Side-chain changes in a minibinder against an Acidiplasma archease

The target is an archease domain-containing protein from Acidiplasma, and the sequence used may cover just one domain of it. Its site consists of a helix with exposed aromatic and acidic side chains, a neighboring strand and the adjoining loops.

Target sequence: MRYRLLKDTGDLKIKVYGRTYTEIFNNAVYAMSMSIIKVHNPKIEVEKNIELHTNNYESLLINLLNDVLFYFETQDTLFFNSKLNVDDFYGVTGKLLGMHIPEKVNYEYIIKAATYHDLEIMPDKNHAIIVFDI

Starting binder, 71 residues: MSIKEILQAVNRAALEVARTIKRMKREGDRVEDGIEYLEEEVEILEERYGEAAGRFKEKVEILIEMLEELR

Predicted starting complex, target first:
Amino acid sequence: MRYRLLKDTGDLKIKVYGRTYTEIFNNAVYAMSMSIIKVHNPKIEVEKNIELHTNNYESLLINLLNDVLFYFETQDTLFFNSKLNVDDFYGVTGKLLGMHIPEKVNYEYIIKAATYHDLEIMPDKNHAIIVFDI
Amino acid sequence: MSIKEILQAVNRAALEVARTIKRMKREGDRVEDGIEYLEEEVEILEERYGEAAGRFKEKVEILIEMLEELR
């Protein structure tokens, strides 16, 4: 299990599983993207190399997720998966793996932003909690 | 305002501009005042983030390209 939705009124709260920052970050990309469009057996049609450095893991994750949202909004590309590595110096590198979005599709959620609200990243507890503005 | 708050605000603003451009393209809305408003918003984003990080520069360039396609 990579993630599950938590009950919340007004926002989308997601519990993301992972024993490392790398696992949590890859599962967070998947969780957010599947909450936008539930895709069965998606094919990888687009790859994008990424590299991001910040000053802490919270800003690293939130900037990464908002980048994925930005590409979804501007390039009609859903990066539903990833092959990322998170280092000990608040850097993430690797690839986003995505598909082109059909012009007509049923959305699960309209996500406005990944937020810092109630953000918890706890690999020592095997999960993160992320709140998205909808 | 902390760095987190600044980055969140500008990420949100960039997403809102992108969504508005996407809506205008989908609906065929080419109202000049609306396009000029978005160009001004992108200029503000460029001033705030153009020097801060290469990734934000890429985002601004994408928004500018989308605005050019509207025209």

All structures and effects described here were computed rather than measured, with each outcome reflecting how a structure prediction rated the interface.

At the start, the binder's first helix placed Leu15 against target Leu69, Phe70 and Ala113, with Gln8 reaching target Tyr116 at one end and Lys22 pairing with target Glu73 and Asp76 at the other. Its third helix lay over target Asp67, Phe70 and Thr74. Every mutation below was made in the binder, on the current lead, meaning the best design up to that point.

In round 1, Leu63Glu was predicted to improve binding greatly and became the current lead. The leucine, on the third helix, had rested against target Phe70. Glutamate kept that contact, reached target Thr74 and hydrogen bonded to both Thr74 and Gln75, suggesting that a polar tip suited this end of the target helix. Contacts changed along the first helix too, where binder Gln8 gained a hydrogen bond to the backbone of target Tyr116, so the benefit may not have been purely local.

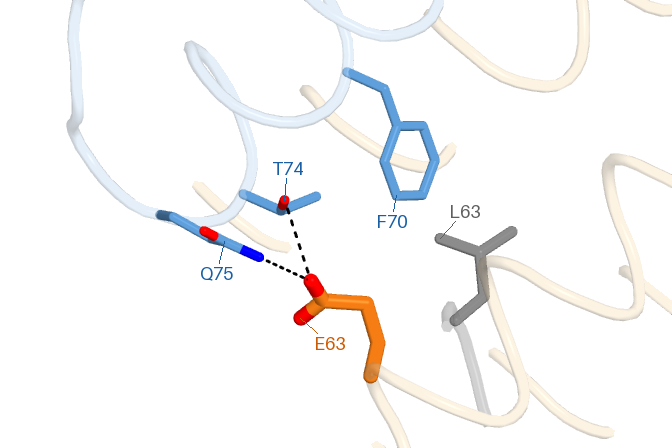
Leu63Glu with the old binder overlaid on the new pose, showing the old side chain in gray, the new one in orange and target Phe70, Thr74 and Gln75 in blue. The close-ups each come from a single predicted structure, whose polar contacts are dashed; the text counts only contacts that most of the models share.

Round 2 tried Ala18Ser, and predicted affinity fell sharply. Both residues sat against target Phe70 and Glu73 from the first helix, so the contacts alone did not explain the drop. Plausibly the hydroxyl was costly to bury beside an aromatic ring, and serine also favors helices less than alanine does.

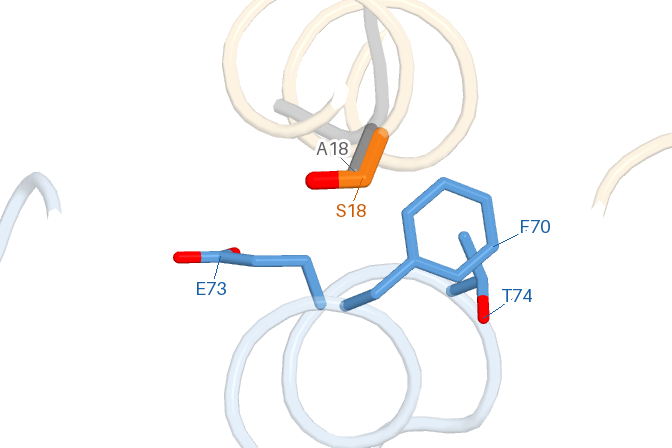
Ala18Ser beside target Phe70, Glu73 and Thr74.

Gln8Asn, in round 3, came out ahead in the prediction and was kept. Glutamine had touched target Thr115 and hydrogen bonded to the Tyr116 backbone. Asparagine preserved both interactions and also packed against Tyr116, perhaps because an amide shorter by one carbon let the helix settle against this loop. Meanwhile, binder Glu63 lost its contact with target Phe70 and its hydrogen bond to Thr74.

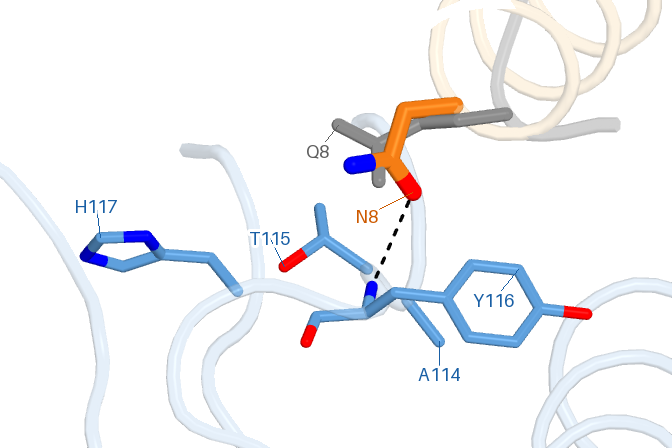
Gln8Asn with target Ala114, Thr115, Tyr116 and His117.

Round 4 made the reversion Glu63Leu, which was computed to be strongly unfavorable. The side chain traded target Thr74 for Phe70 and the binder shifted, separating its Leu7 from target Tyr116 and its Asn8 from target Thr115. Glutamate therefore mattered even without its earlier hydrogen bonds, possibly by influencing how the whole binder sat.

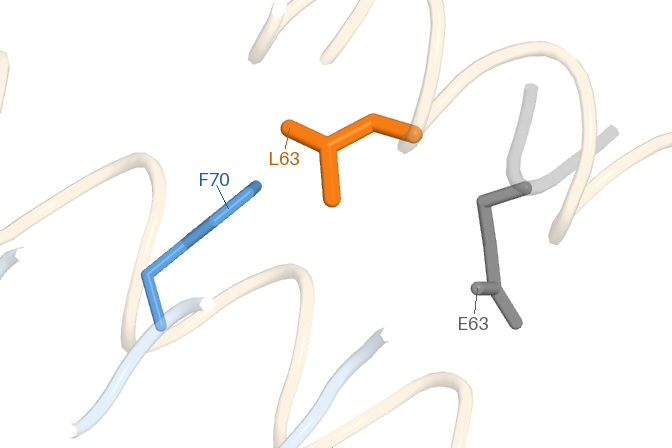
Glu63Leu near target Phe70, with the old binder overlaid on the new pose.

In round 5, Arg12Met was predicted to impair binding. Arginine, on the first helix, had formed a salt bridge with target Asp133 while lying against the similarly charged Lys112. Methionine removed that repulsion and touched target Lys112, Ala113 and Asp133, but the salt bridge was apparently worth more than the added packing.

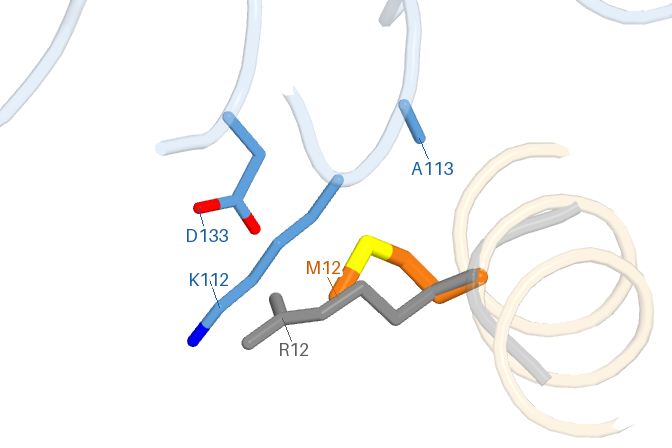
Arg12Met among target Lys112, Ala113 and Asp133.

Arg55Glu came out behind in the prediction for round 6. This third-helix arginine had leaned on target Asn63 and paired with Asp67. Glutamate made a hydrogen bond to Asn63, which seemingly could not make up for the lost charge pair.

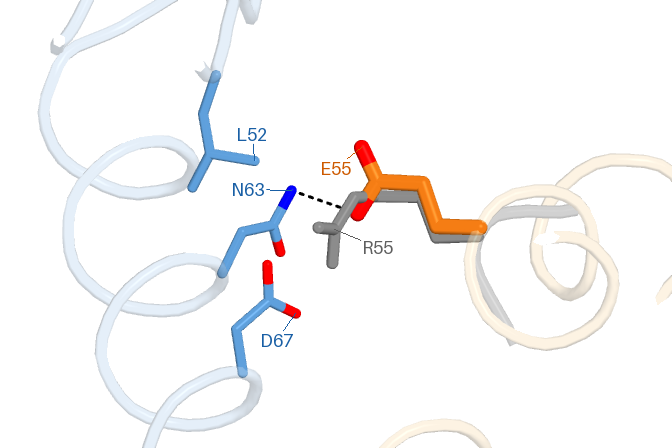
Arg55Glu with target Leu52, Asn63 and Asp67.

Round 7 tested Leu15Gly, and predicted affinity was about unchanged, so the current lead stood. Leucine had contacted target Asn66, Leu69, Phe70, Lys112 and Ala113, whereas glycine only grazed Lys112. Removing a central hydrophobic side chain would normally be costly, and the contacts did not explain why it was tolerated here.

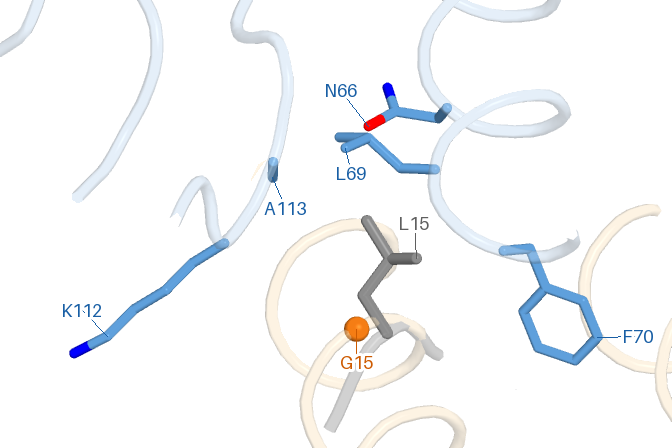
Leu15Gly facing target Asn66, Leu69, Phe70, Lys112 and Ala113.

With Lys22Arg in round 8, predicted affinity rose, and this design became the current lead. Lysine had been pairing with target Glu73 alone. Arginine bridged to both Glu73 and Asp76, lay against Phe72 and hydrogen bonded to Tyr107 of the target. Its broad guanidinium group can serve several partners at once, which probably suited this acidic patch. Binder Arg26 also picked up a salt bridge to target Asp76, and binder Phe56 met target Phe70.

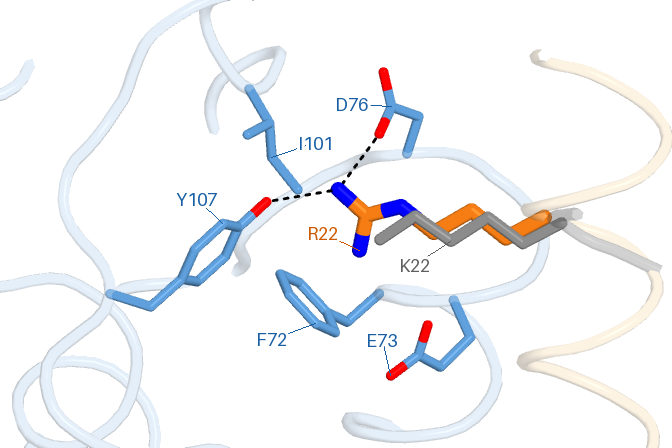
Lys22Arg with target Phe72, Glu73, Asp76, Ile101 and Tyr107.

Ile3Arg, in round 9, made no appreciable difference to predicted binding and was not kept. Neither side chain made a consistent target contact from the beginning of the first helix, as expected of a position outside the interface.

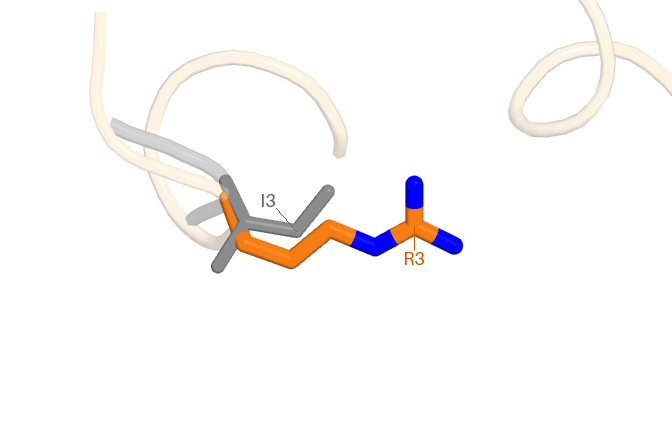
Ile3Arg, with no target residue near enough to be drawn.

Round 10 applied Glu63Leu to the lead that now carried Arg22, and it came out far behind in the prediction. Again the side chain moved from target Thr74 to Phe70 and the binder changed position. This time binder Asn8 lost its hydrogen bond to the target Tyr116 backbone as well as its Thr115 contact, supporting the idea that position 63 affected distant parts of the interface.

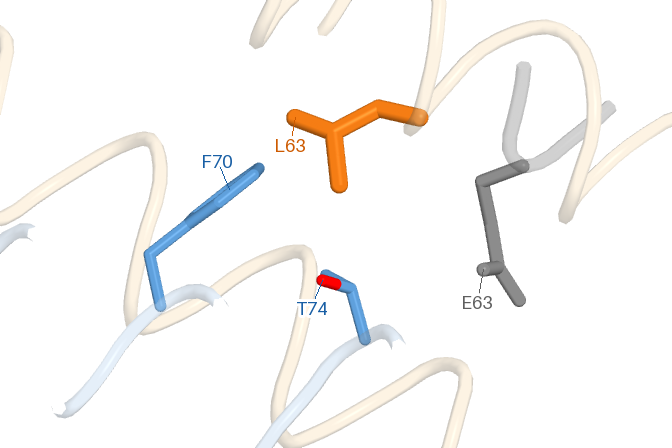
Glu63Leu near target Phe70 and Thr74, with the old binder overlaid on the new pose.

In round 11, Lys59Glu was computed to be unfavorable. Both residues lay against target Phe70 from the third helix, but lysine had formed a salt bridge with target Asp67, while glutamate put a negative charge next to it. Turning attraction into repulsion was the likely cost.

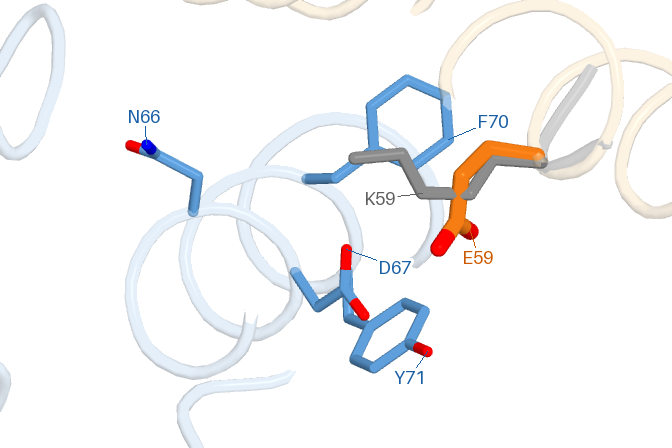
Lys59Glu with target Asn66, Asp67, Phe70 and Tyr71.

Predicted affinity fell with Arg55Leu in round 12. Leucine still touched target Asn63 but could not pair with Asp67, and binder Phe56 came away from target Phe70. Since a neutral and an acidic replacement both fell short, the positive charge at position 55 appeared to be the useful feature.

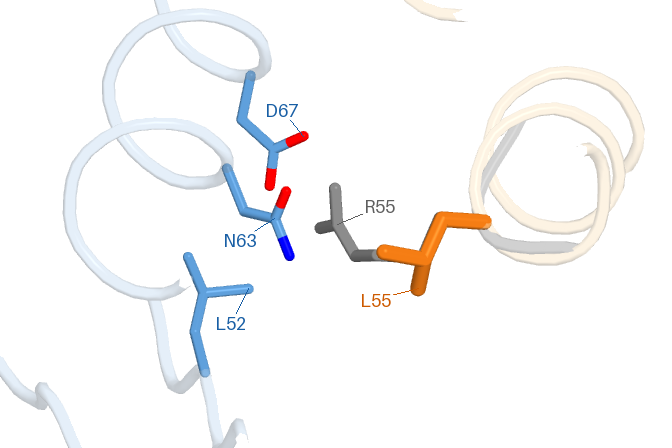
Arg55Leu beside target Leu52, Asn63 and Asp67.

Round 13 tried Phe56Val, which came out level in the prediction and was not adopted. The smaller side chain no longer reached target Phe70 from the third helix. Binder Glu63 regained its contact with that ring and its hydrogen bond to target Thr74, so either the loss was offset or it mattered little.

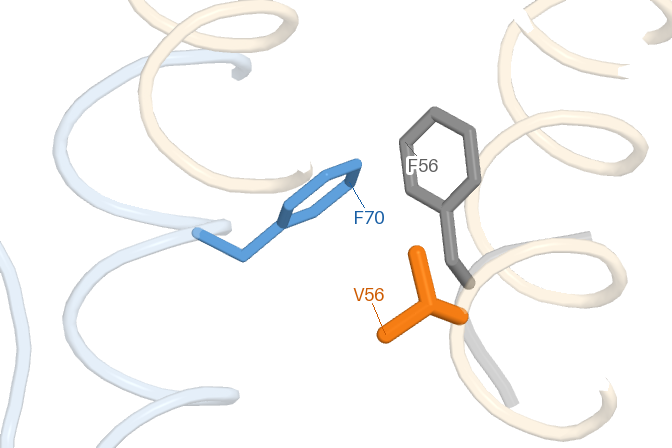
Phe56Val near target Phe70.

Phe56Asp, in round 14, also left predicted binding about the same, and the lead was unchanged. Aspartate had no lasting target contact, though binder Val60 now touched target Phe70. Together, these two quite different replacements suggested that the aromatic ring at position 56 was dispensable.

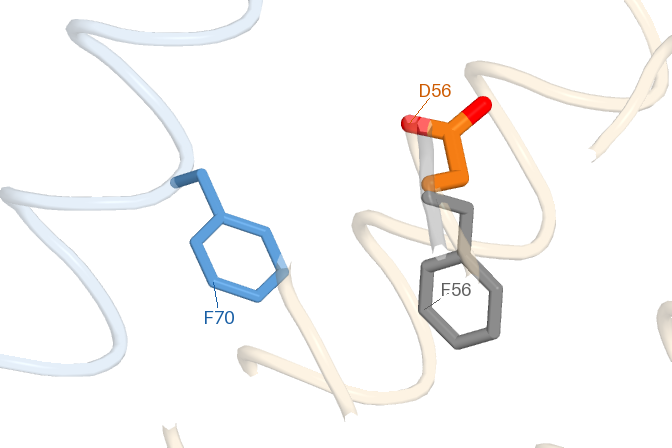
Phe56Asp near target Phe70.

In round 15, Asn8Met was predicted to impair binding severely. Methionine still lay against target Thr115 and Tyr116, but the hydrogen bond to the Tyr116 backbone disappeared, as did the contact between binder Leu7 and that tyrosine. Both glutamine and asparagine had been able to make this bond, pointing to the amide as the important feature.

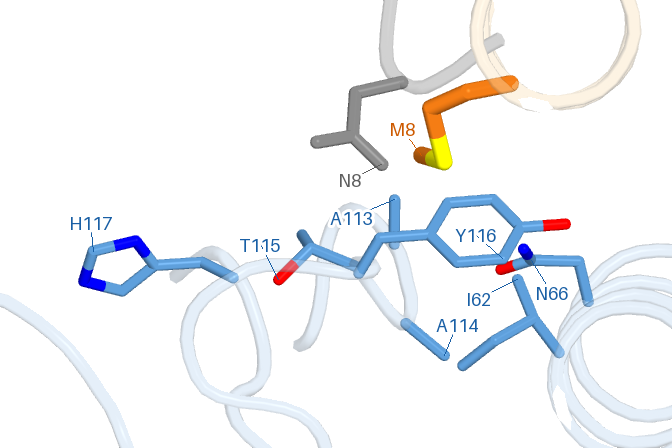
Asn8Met with nearby target residues including Ala114, Thr115, Tyr116 and His117.

Lys25Thr came out behind in the prediction for round 16. From the far end of the first helix, lysine had hydrogen bonded to the backbone of target Thr74. Threonine made no regular contact and was presumably too short to span the gap.

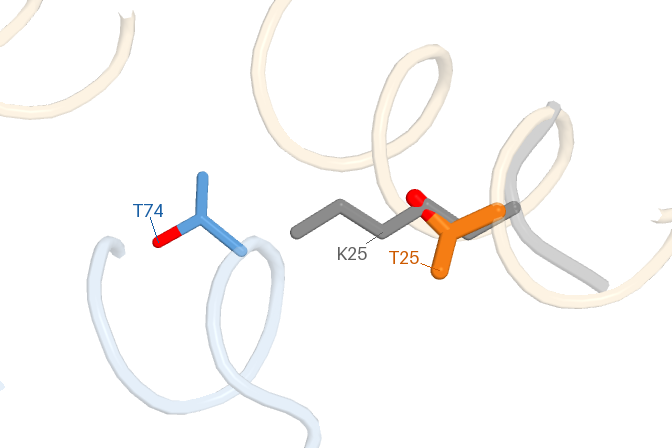
Lys25Thr near target Thr74.

In round 17, Met66Glu was computed to be roughly neutral and was not carried forward. Either residue only brushed target Gln75, so this third-helix position seemed too peripheral for its charge to matter.

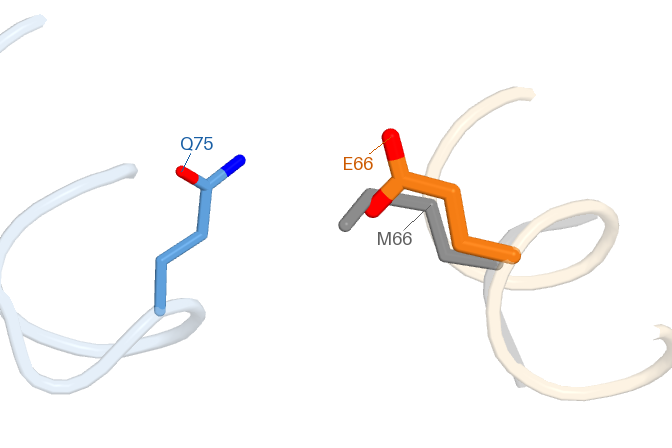
Met66Glu beside target Gln75.

Round 18 tested Leu7Phe, and predicted affinity held steady, leaving leucine in place. Leucine had packed against target Tyr116, whereas phenylalanine made only glancing contact. The larger ring apparently found no useful stacking with the tyrosine.

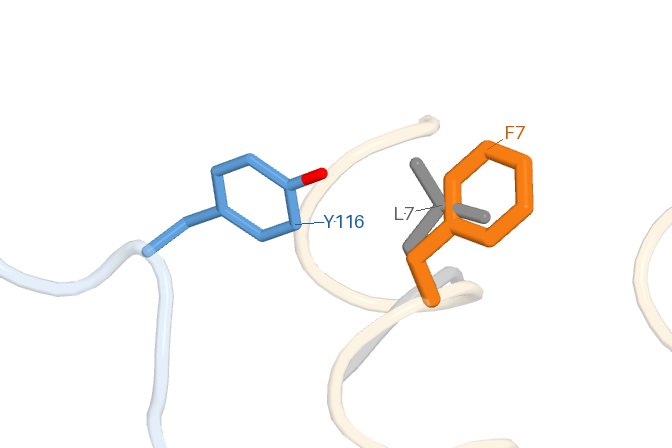
Leu7Phe next to target Tyr116.

Ala14Val, in round 19, was computed to be unfavorable. Alanine had scarcely reached target Phe70 from the first helix. Valine packed against the ring, while binder Phe56 lost touch with it. Because losing the Phe56 contact had been tolerated before, crowding or the lower helix preference of a beta-branched residue seemed a likelier cause.

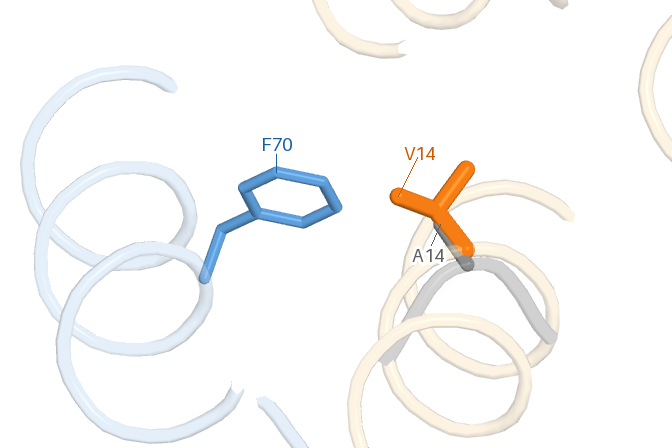
Ala14Val beside target Phe70.

The best design overall was the lead from round 8, carrying Gln8Asn, Lys22Arg and Leu63Glu. It came out far ahead of the starting binder in the prediction, and its interface was modelled with confidence.

Final binder: MSIKEILNAVNRAALEVARTIRRMKREGDRVEDGIEYLEEEVEILEERYGEAAGRFKEKVEIEIEMLEELR

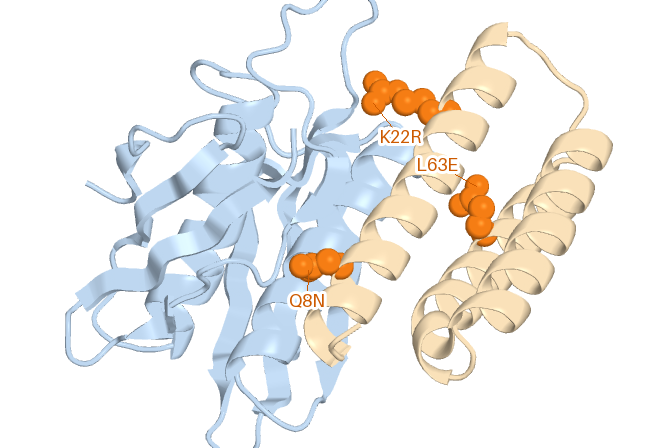
The final complex, with the target in pale blue, the binder in pale orange and the side chains from Gln8Asn, Lys22Arg and Leu63Glu as orange spheres.

For this target, the predictions favored polar anchors around a closely fitted center. On the binder's first helix, that meant a short amide at position 8 for the backbone of target Tyr116, arginine at 12 for target Asp133, arginine at 22 for target Glu73, Asp76 and Tyr107, and a long hydrogen bond donor at 25 for the backbone of target Thr74. On the third helix, they favored positive charges at 55 and 59 around target Asp67 and, strongly, glutamate over leucine at 63 beside target Thr74.

Next to target Phe70, the predictions preferred alanine at binder positions 14 and 18. Binder positions 3, 7, 15, 56 and 66 tolerated the replacements tried, even though Leu15 looked central. The changes to avoid were branching at 14, a hydroxyl at 18, removing the positive charges facing target Asp67, and exchanging a polar anchor at 8, 12 or 63 for a hydrophobic side chain.